Our target is 6-carboxy-5,6,7,8-tetrahydropterin synthase from Anaerosporobacter, with this sequence: MKQDYDFIGKEVYMTKRFSFSAAHQLSGSTRHNDQLHGHNYTVSVTVKGFLNKDGFLIDFDKFESLLYTHVFFKLDHSVLNDHLEPLNPTVEVLTLYLYNEIETCLRICECTENLKIAEITVYETDSFSATIK

Our starting binder is an antibody Fv, made of a heavy and a light variable domain: VH: QVQLVQSGAEVKKPGASVKVSCKASGYISSNDLFSWVRQAPGQGLEWMGWILYGNGETNYAQKLQGRVTMTTDTSTSTAYMELRSLRSDDTAVYYCARSDKAKGLYLDLWGRGTLVTVSS VL: DIQMTQSPSSVSASVGDRVTITCRASQGIFSFLAWYQQKPGKAPKLLIYAASKLQSGVPSRFSGSGSGTDFTLTISSLQPEDFATYYCQQYFTILLTFGGGTKVEIK

This is the structural model for those sequences.
């Protein structure tokens, strides 16, 4: 029977994209980077885990609401230097910061037993990004 | 040290509008969210919406969509709430309250309230 | 919308009593819950945020507990100044909601 197949034991990856606008000021850089300036960041959050009996990895509305309200809303229309001090708020440092904040958020919601971060990618521009796996 | 100073009590007729002000004394940042919360006589607290001080982004309670407008004037450190098409059940004390977007949306500072009475 | 249900609606108590107030959310809100105290004719005052964290300047006789859907505010030894109405409020979403309130009255 070709219609019968078992999803149990199949690890699935899922990606949600978030956006926020923020300013930053870099130290030890060129003149334009040593002044406060802004970017529209896009963040790709990939999680992995196993499907439940109903074919869901997690409740996506709750997951999106959790990350939006408690990670990305805090960063939106802010100065990244204030969140990342004393570190230089490069896109690389921002990526590591977001990994930690999202992982902490998942741990608080008790999602980590079945759900792990597979990848975080932060786009400072369409062509410039940093990734942590 | 920051205080939220609200405008004085108002008496309005049904169908009119009211605009309540909330001036911050002391430092406020672009991360400050100002919520408006009302309380009818003998009733509980009802969240009406918030405005982000820095950019004017708003979110309103669904019940009040189309009747409420929240604005800020950054030159005077003042938030405003305007409620239109007033009805008698809009009689309430109107509070402004602040949260720090970076910490969370709990309301750590409150104005004294502004009584708005709607009667014919 | 997340609905917040408080119980009891009122409680009569004596000075020195332990008072417990409960708050239930219509869906899980983790620990994104605040408690407020309001005295007659006054604005509300923040007591507790993050379900259990005491706001600066709030007496240690106030405590909060719970996560998920069920939350408790406890006053370990009621004082005369604690006769007030208490409200819970969720901030898991950006659309905030309050509980209906619990009035603590002198017996």

We mark binder residues with H: or L: for their chain and leave target residues unprefixed, numbering each chain sequentially. Every structure here, and every gain, loss or neutral effect, is a computational estimate rather than a measurement.

The site is largely helical. From the light chain, L:F30, L:F32 and L:F92 gather around L66, between them also reaching K62, H70 and C109, while L:I94 lies against Y68, T69 and F73. The heavy chain meets F73 with H:L33, H:W50, H:K101 and H:L105, and extends to a loop carrying D76 and H77. Each candidate is made from, and compared with, the best design so far, which we call the working design.

## Candidate 1: H:N55H

We begin in CDR-H2 with H:N55H, which is predicted to improve binding. The asparagine rests against H77 and hydrogen-bonds to it. The histidine keeps the packing without that bond, and H:L52 now touches H77 too. A broader, flat side chain may suit the target's imidazole ring well enough to offset the lost bond. This candidate becomes the working design.

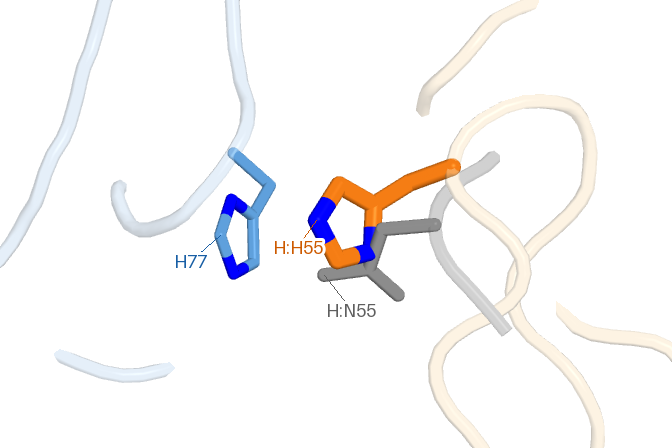
H:N55H beside H77, with the old side chain in gray, the new one in orange and target residues in blue. Only one of the repeated predictions is pictured each time, with dashes for its possible hydrogen bonds; only those that persist from model to model count as bonds in the text.

## Candidate 2: L:I94F

With L:I94F, in CDR-L3, the modelled interface deteriorates. Phenylalanine meets Y68, T69 and F73 just as isoleucine does, so its bulk wins no new partner. Meanwhile H:L105 leaves F73, H:L52 leaves H77, and H:E57 moves away from the like-charged D76. The larger ring probably nudges the heavy chain out of position, costing more in packing than it saves in repulsion. We keep the isoleucine.

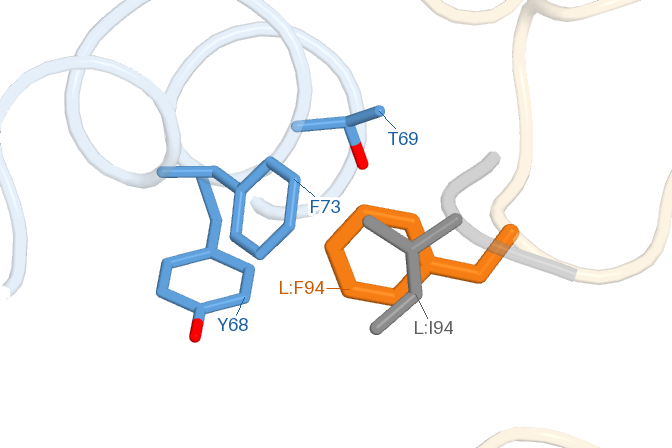
L:I94F with target residues Y68, T69 and F73.

## Candidate 3: H:L105F

Next comes H:L105F in CDR-H3, and it is predicted to be deleterious. Leucine touches only F73, whereas phenylalanine also reaches T69 and H70, and the backbone of H:A102 gains a hydrogen bond to K74. However, L:I94 loses Y68. The contacts alone don't explain the decline, though crowding where the chains meet is possible. Leucine stays.

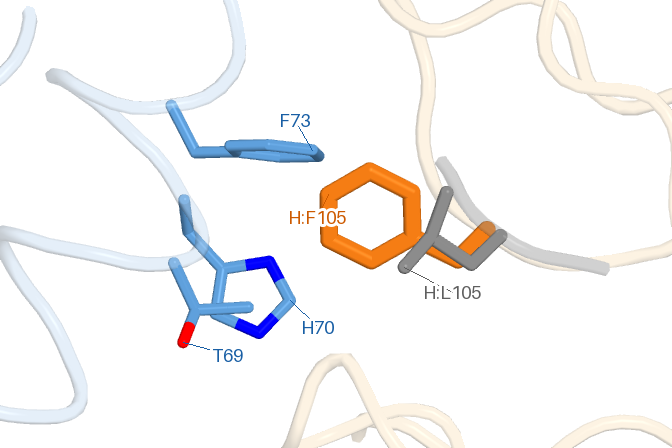
H:L105F alongside T69, H70 and F73.

## Candidate 4: L:F32L

Turning to CDR-L1, L:F32L is predicted to impair binding severely. The phenylalanine lies against L66 and H70, and with leucine the antibody can no longer be placed reliably on the target. Leucine is still hydrophobic, so we can infer that the ring's size or flatness matters here. The working design is unchanged.

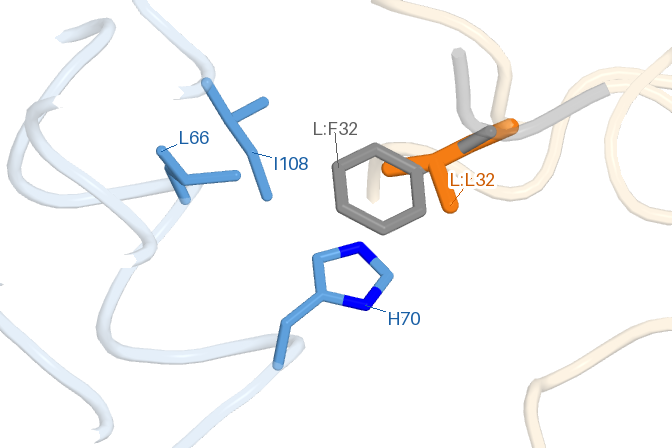
L:F32L near L66, H70 and I108.

## Candidate 5: L:F32P

At the same position, L:F32P is predicted to be strongly deleterious. No trustworthy binding arrangement emerges, so there are no new contacts to read. Proline's compact ring is unlikely to span L66 and H70 as phenylalanine does, and it may also distort the loop by constraining the backbone. We set it aside.

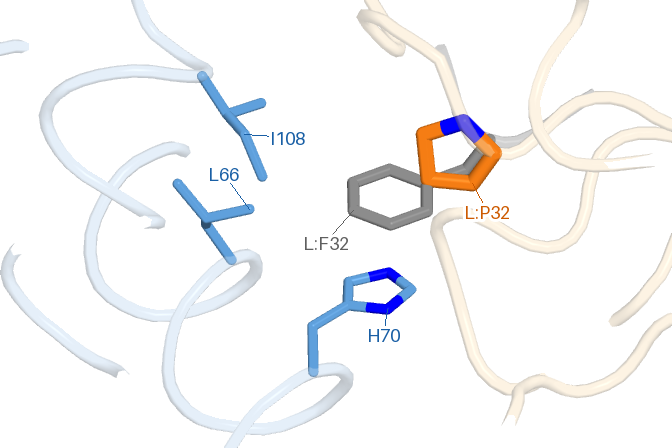
L:F32P laid onto the earlier design's pose, with L66, H70 and I108.

## Candidate 6: L:F32I

When the mutation is L:F32I, the modelled interface deteriorates sharply. Again the antibody's placement becomes uncertain. Leucine, proline and isoleucine are all nonpolar, yet none substitutes for phenylalanine. The simplest reading is that L66 and H70 call for a broad aromatic face, able to cover an aliphatic side chain and meet a histidine ring at once. L:F32 remains.

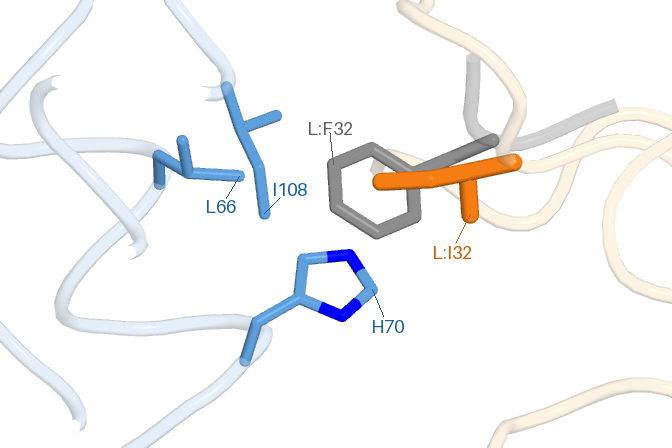
L:F32I shown with L66, H70 and I108.

## Candidate 7: L:G28S

Elsewhere in CDR-L1, L:G28S is predicted to be neutral. Glycine only grazes K62, and serine does the same. This position seems to sit on the rim, where a small polar side chain fits but has little to do. The mutation is not carried forward.

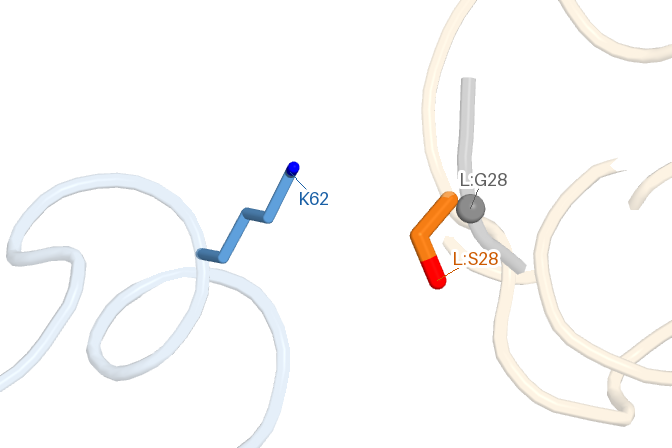
L:G28S next to K62.

## Candidate 8: H:L33D+H:A102D

The pair H:L33D+H:A102D is predicted to impair binding greatly. In the working design, H:L33 of CDR-H1 presses on F73, while H:A102 of CDR-H3 just brushes K74 and H83. With both aspartates, no dependable complex is found. Putting a carboxylate against a phenyl ring is plausibly costly, since it gives up water without gaining a polar partner, but we cannot separate the two mutations. Neither is kept.

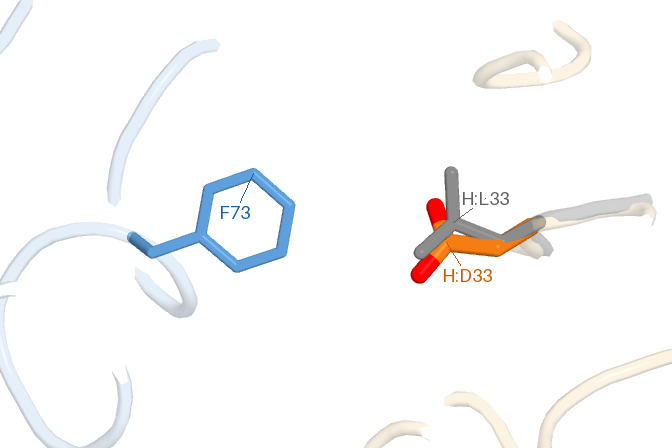
H:L33D overlaid on the earlier design's pose, beside F73.

## Candidate 9: H:A102S

H:A102S leaves the modelled interface essentially unchanged. Serine, like alanine, makes only glancing contact with K74 and H83. Although these neighbours are polar, the added hydroxyl apparently finds no useful partner. We stay with alanine.

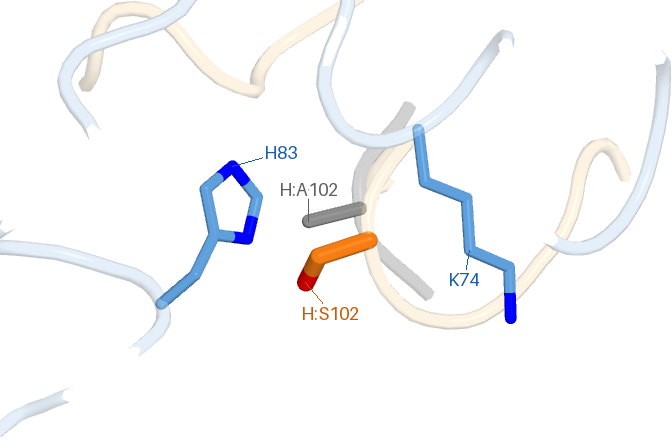
H:A102S with K74 and H83.

## Candidate 10: L:F30M+L:F32K

Back in CDR-L1, L:F30M+L:F32K is predicted to be highly deleterious. Beforehand, L:F30 covers K62, L66, I108 and C109, and L:F32 covers L66 and H70. Afterwards, the binding mode is unresolved. Both rings give way to flexible chains, and lysine brings a charge toward L66. Losing L:F32 could be enough, given its earlier replacements, so this pair says little about the methionine. Both phenylalanines stay.

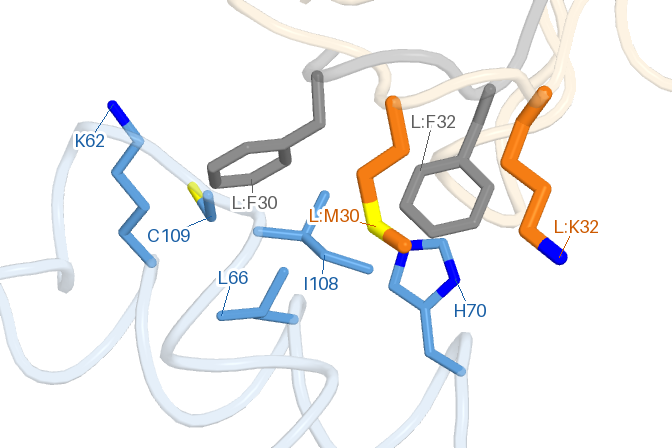
L:F30M+L:F32K among K62, L66, H70, I108 and C109.

## Candidate 11: H:L52T+L:F92Y

With a mutation in each chain, H:L52T+L:F92Y, the modelled interface deteriorates. In CDR-H2, the shorter threonine gives up leucine's contact with H77. In CDR-L3, tyrosine preserves the packing against L66 and the bond from its own backbone to H70, but trades contact with S65 for a hydrogen bond to the K62 backbone. The new bond seemingly fails to repay the lost packing, although either mutation could be responsible. We take neither.

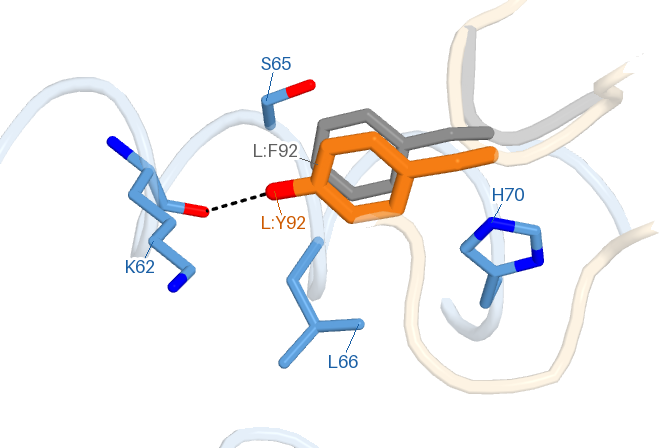
L:F92Y with K62, S65, L66 and H70.

## Candidate 12: H:H55N+H:E57T

H:H55N+H:E57T, which restores the original asparagine and removes an acid from CDR-H2, is predicted to impair binding. Threonine ends the close approach of like charges at D76 but makes no lasting contact of its own. Asparagine still rests on H77, while H:L52 loses that contact, and H:K101 gains a hydrogen bond to the K74 backbone. Undoing the first mutation may account for the decline, and the effect of H:E57T alone remains unknown. The working design stands.

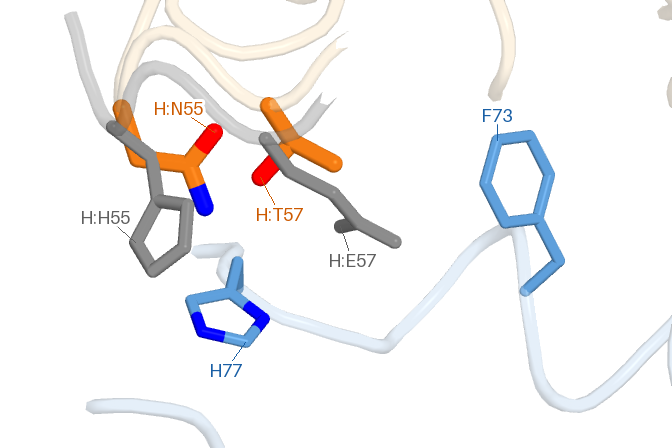
H:H55N+H:E57T near F73 and H77.

## Candidate 13: H:A102T+L:F32G

For H:A102T+L:F32G, the predicted effect is strongly deleterious. Threonine adds a branched side chain at the fringe of K74 and H83, and glycine removes the ring lying on L66 and H70. The resulting complex is too uncertain to interpret. Earlier results make the glycine our likelier suspect, though the threonine is not tested alone. Both are dropped.

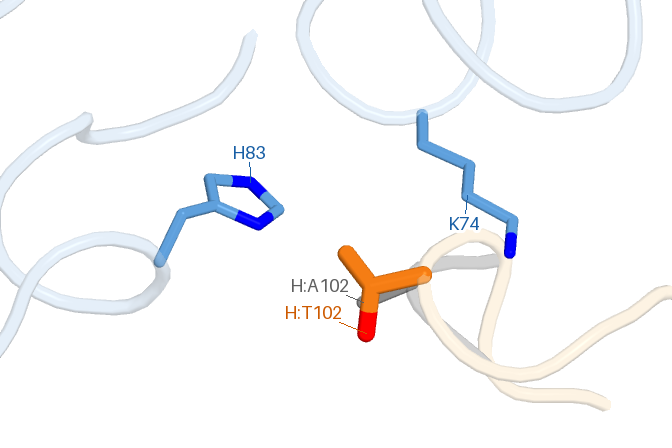
H:A102T placed on the earlier design's pose, with K74 and H83.

## Candidate 14: H:G54A+H:K101R

Now take H:G54A+H:K101R, which is predicted to be beneficial. In CDR-H3, the lysine lies against F73 and hydrogen-bonds to the backbone of F73 and D76. Arginine keeps all of this, adds a bond to the H77 backbone and also leans on K74. Its guanidinium group can donate hydrogen bonds in several directions, which should suit a cluster of backbone carbonyls.

In CDR-H2, neither H:G54 nor the alanine replacing it has a consistent target contact. The contacts therefore point toward arginine, but alanine could help by stiffening its loop, and we cannot divide the credit. Both enter the working design.

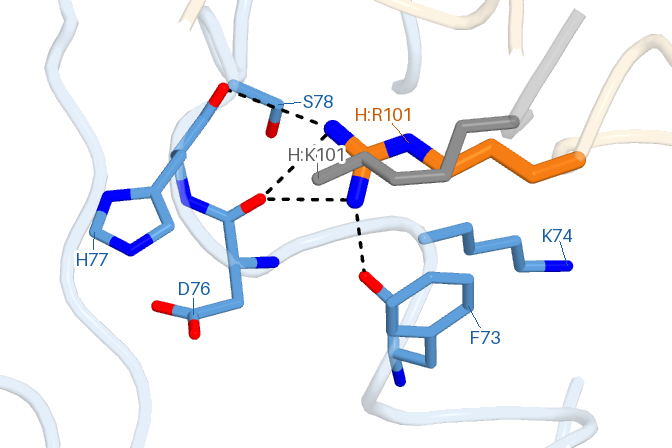
H:K101R with F73, K74, D76, H77 and S78.

## Candidate 15: L:S31M

With L:S31M, in CDR-L1, the modelled interface improves. Serine has no stable contact with the target, whereas methionine reaches I108 and C109. Its long, flexible, nonpolar side chain probably extends the hydrophobic patch formed by the phenylalanines on either side. Across the interface, H:E57 also gains a hydrogen bond to H77. We carry this mutation forward.

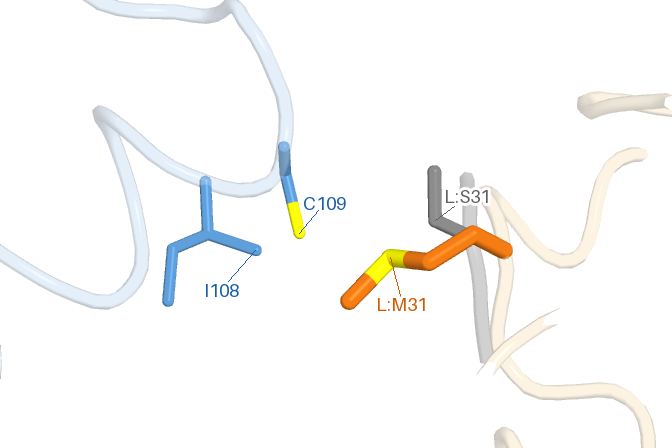
L:S31M beside I108 and C109.

## Candidate 16: L:F30M

On its own, L:F30M is predicted to impair binding severely. The phenylalanine now touches K62, L66, C109 and C111, and methionine retains all but C111. Its neighbours L:M31 and L:F32 also both lose C109. The penalty is large for these changes, suggesting that the rigid ring helps seat this whole stretch of CDR-L1. We retain L:F30.

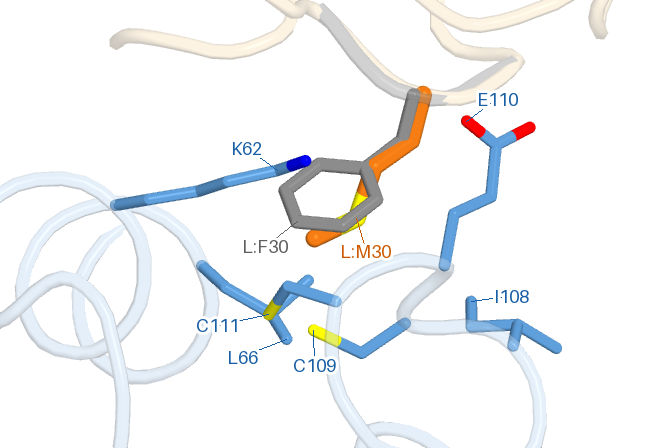
L:F30M with K62, L66, I108, C109, E110 and C111.

## The final design and what the target favors

The best design overall is candidate 15, carrying H:N55H+H:G54A+H:K101R+L:S31M. It is predicted to bind far better than the start, and its interface is modelled with confidence.

Here is its sequence: VH: QVQLVQSGAEVKKPGASVKVSCKASGYISSNDLFSWVRQAPGQGLEWMGWILYAHGETNYAQKLQGRVTMTTDTSTSTAYMELRSLRSDDTAVYYCARSDRAKGLYLDLWGRGTLVTVSS VL: DIQMTQSPSSVSASVGDRVTITCRASQGIFMFLAWYQQKPGKAPKLLIYAASKLQSGVPSRFSGSGSGTDFTLTISSLQPEDFATYYCQQYFTILLTFGGGTKVEIK

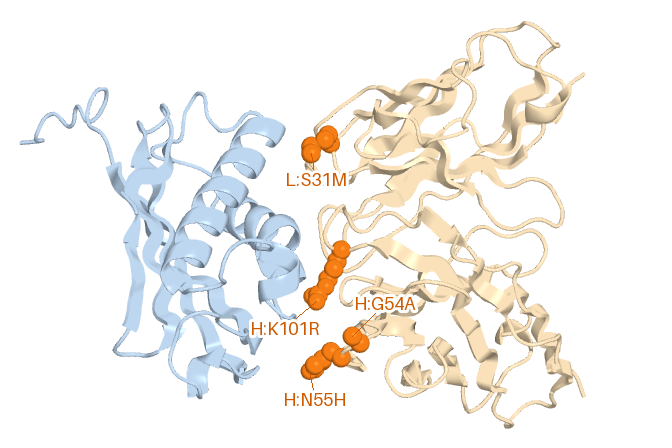
The whole final complex, with the target in pale blue, the binder in pale orange and side chains that differ from the start as orange spheres.

So what does this target want? Around L66, H70 and C109, the predictions favor aromatic rings at L:F30 and L:F32, with a long nonpolar side chain, L:M31, between them to reach I108 and C109. L:F92 adds packing on K62, S65 and L66. Its backbone hydrogen-bonds to T69 and H70, and that of L:Y91 to H70.

Around F73, they favor a hydrophobic surround of H:L33, H:W50, H:L105 and L:I94, with the last two kept aliphatic. Toward the adjoining loop, the preferred design turns polar. H:R101, introduced together with H:A54, bonds to the backbone of F73, D76 and H77, while H:H55 both packs against and hydrogen-bonds to H77. H:E57 also bonds to H77, despite lying near the acidic D76.

The predictions argue against replacing either CDR-L1 phenylalanine with a nonaromatic residue, or enlarging L:I94 or H:L105 to phenylalanine. More tentatively, since the evidence comes from paired mutations, they discourage putting charge into the hydrophobic patches or giving up packing on H77. Serine at the rim, in place of L:G28 or H:A102, is expected to make little difference.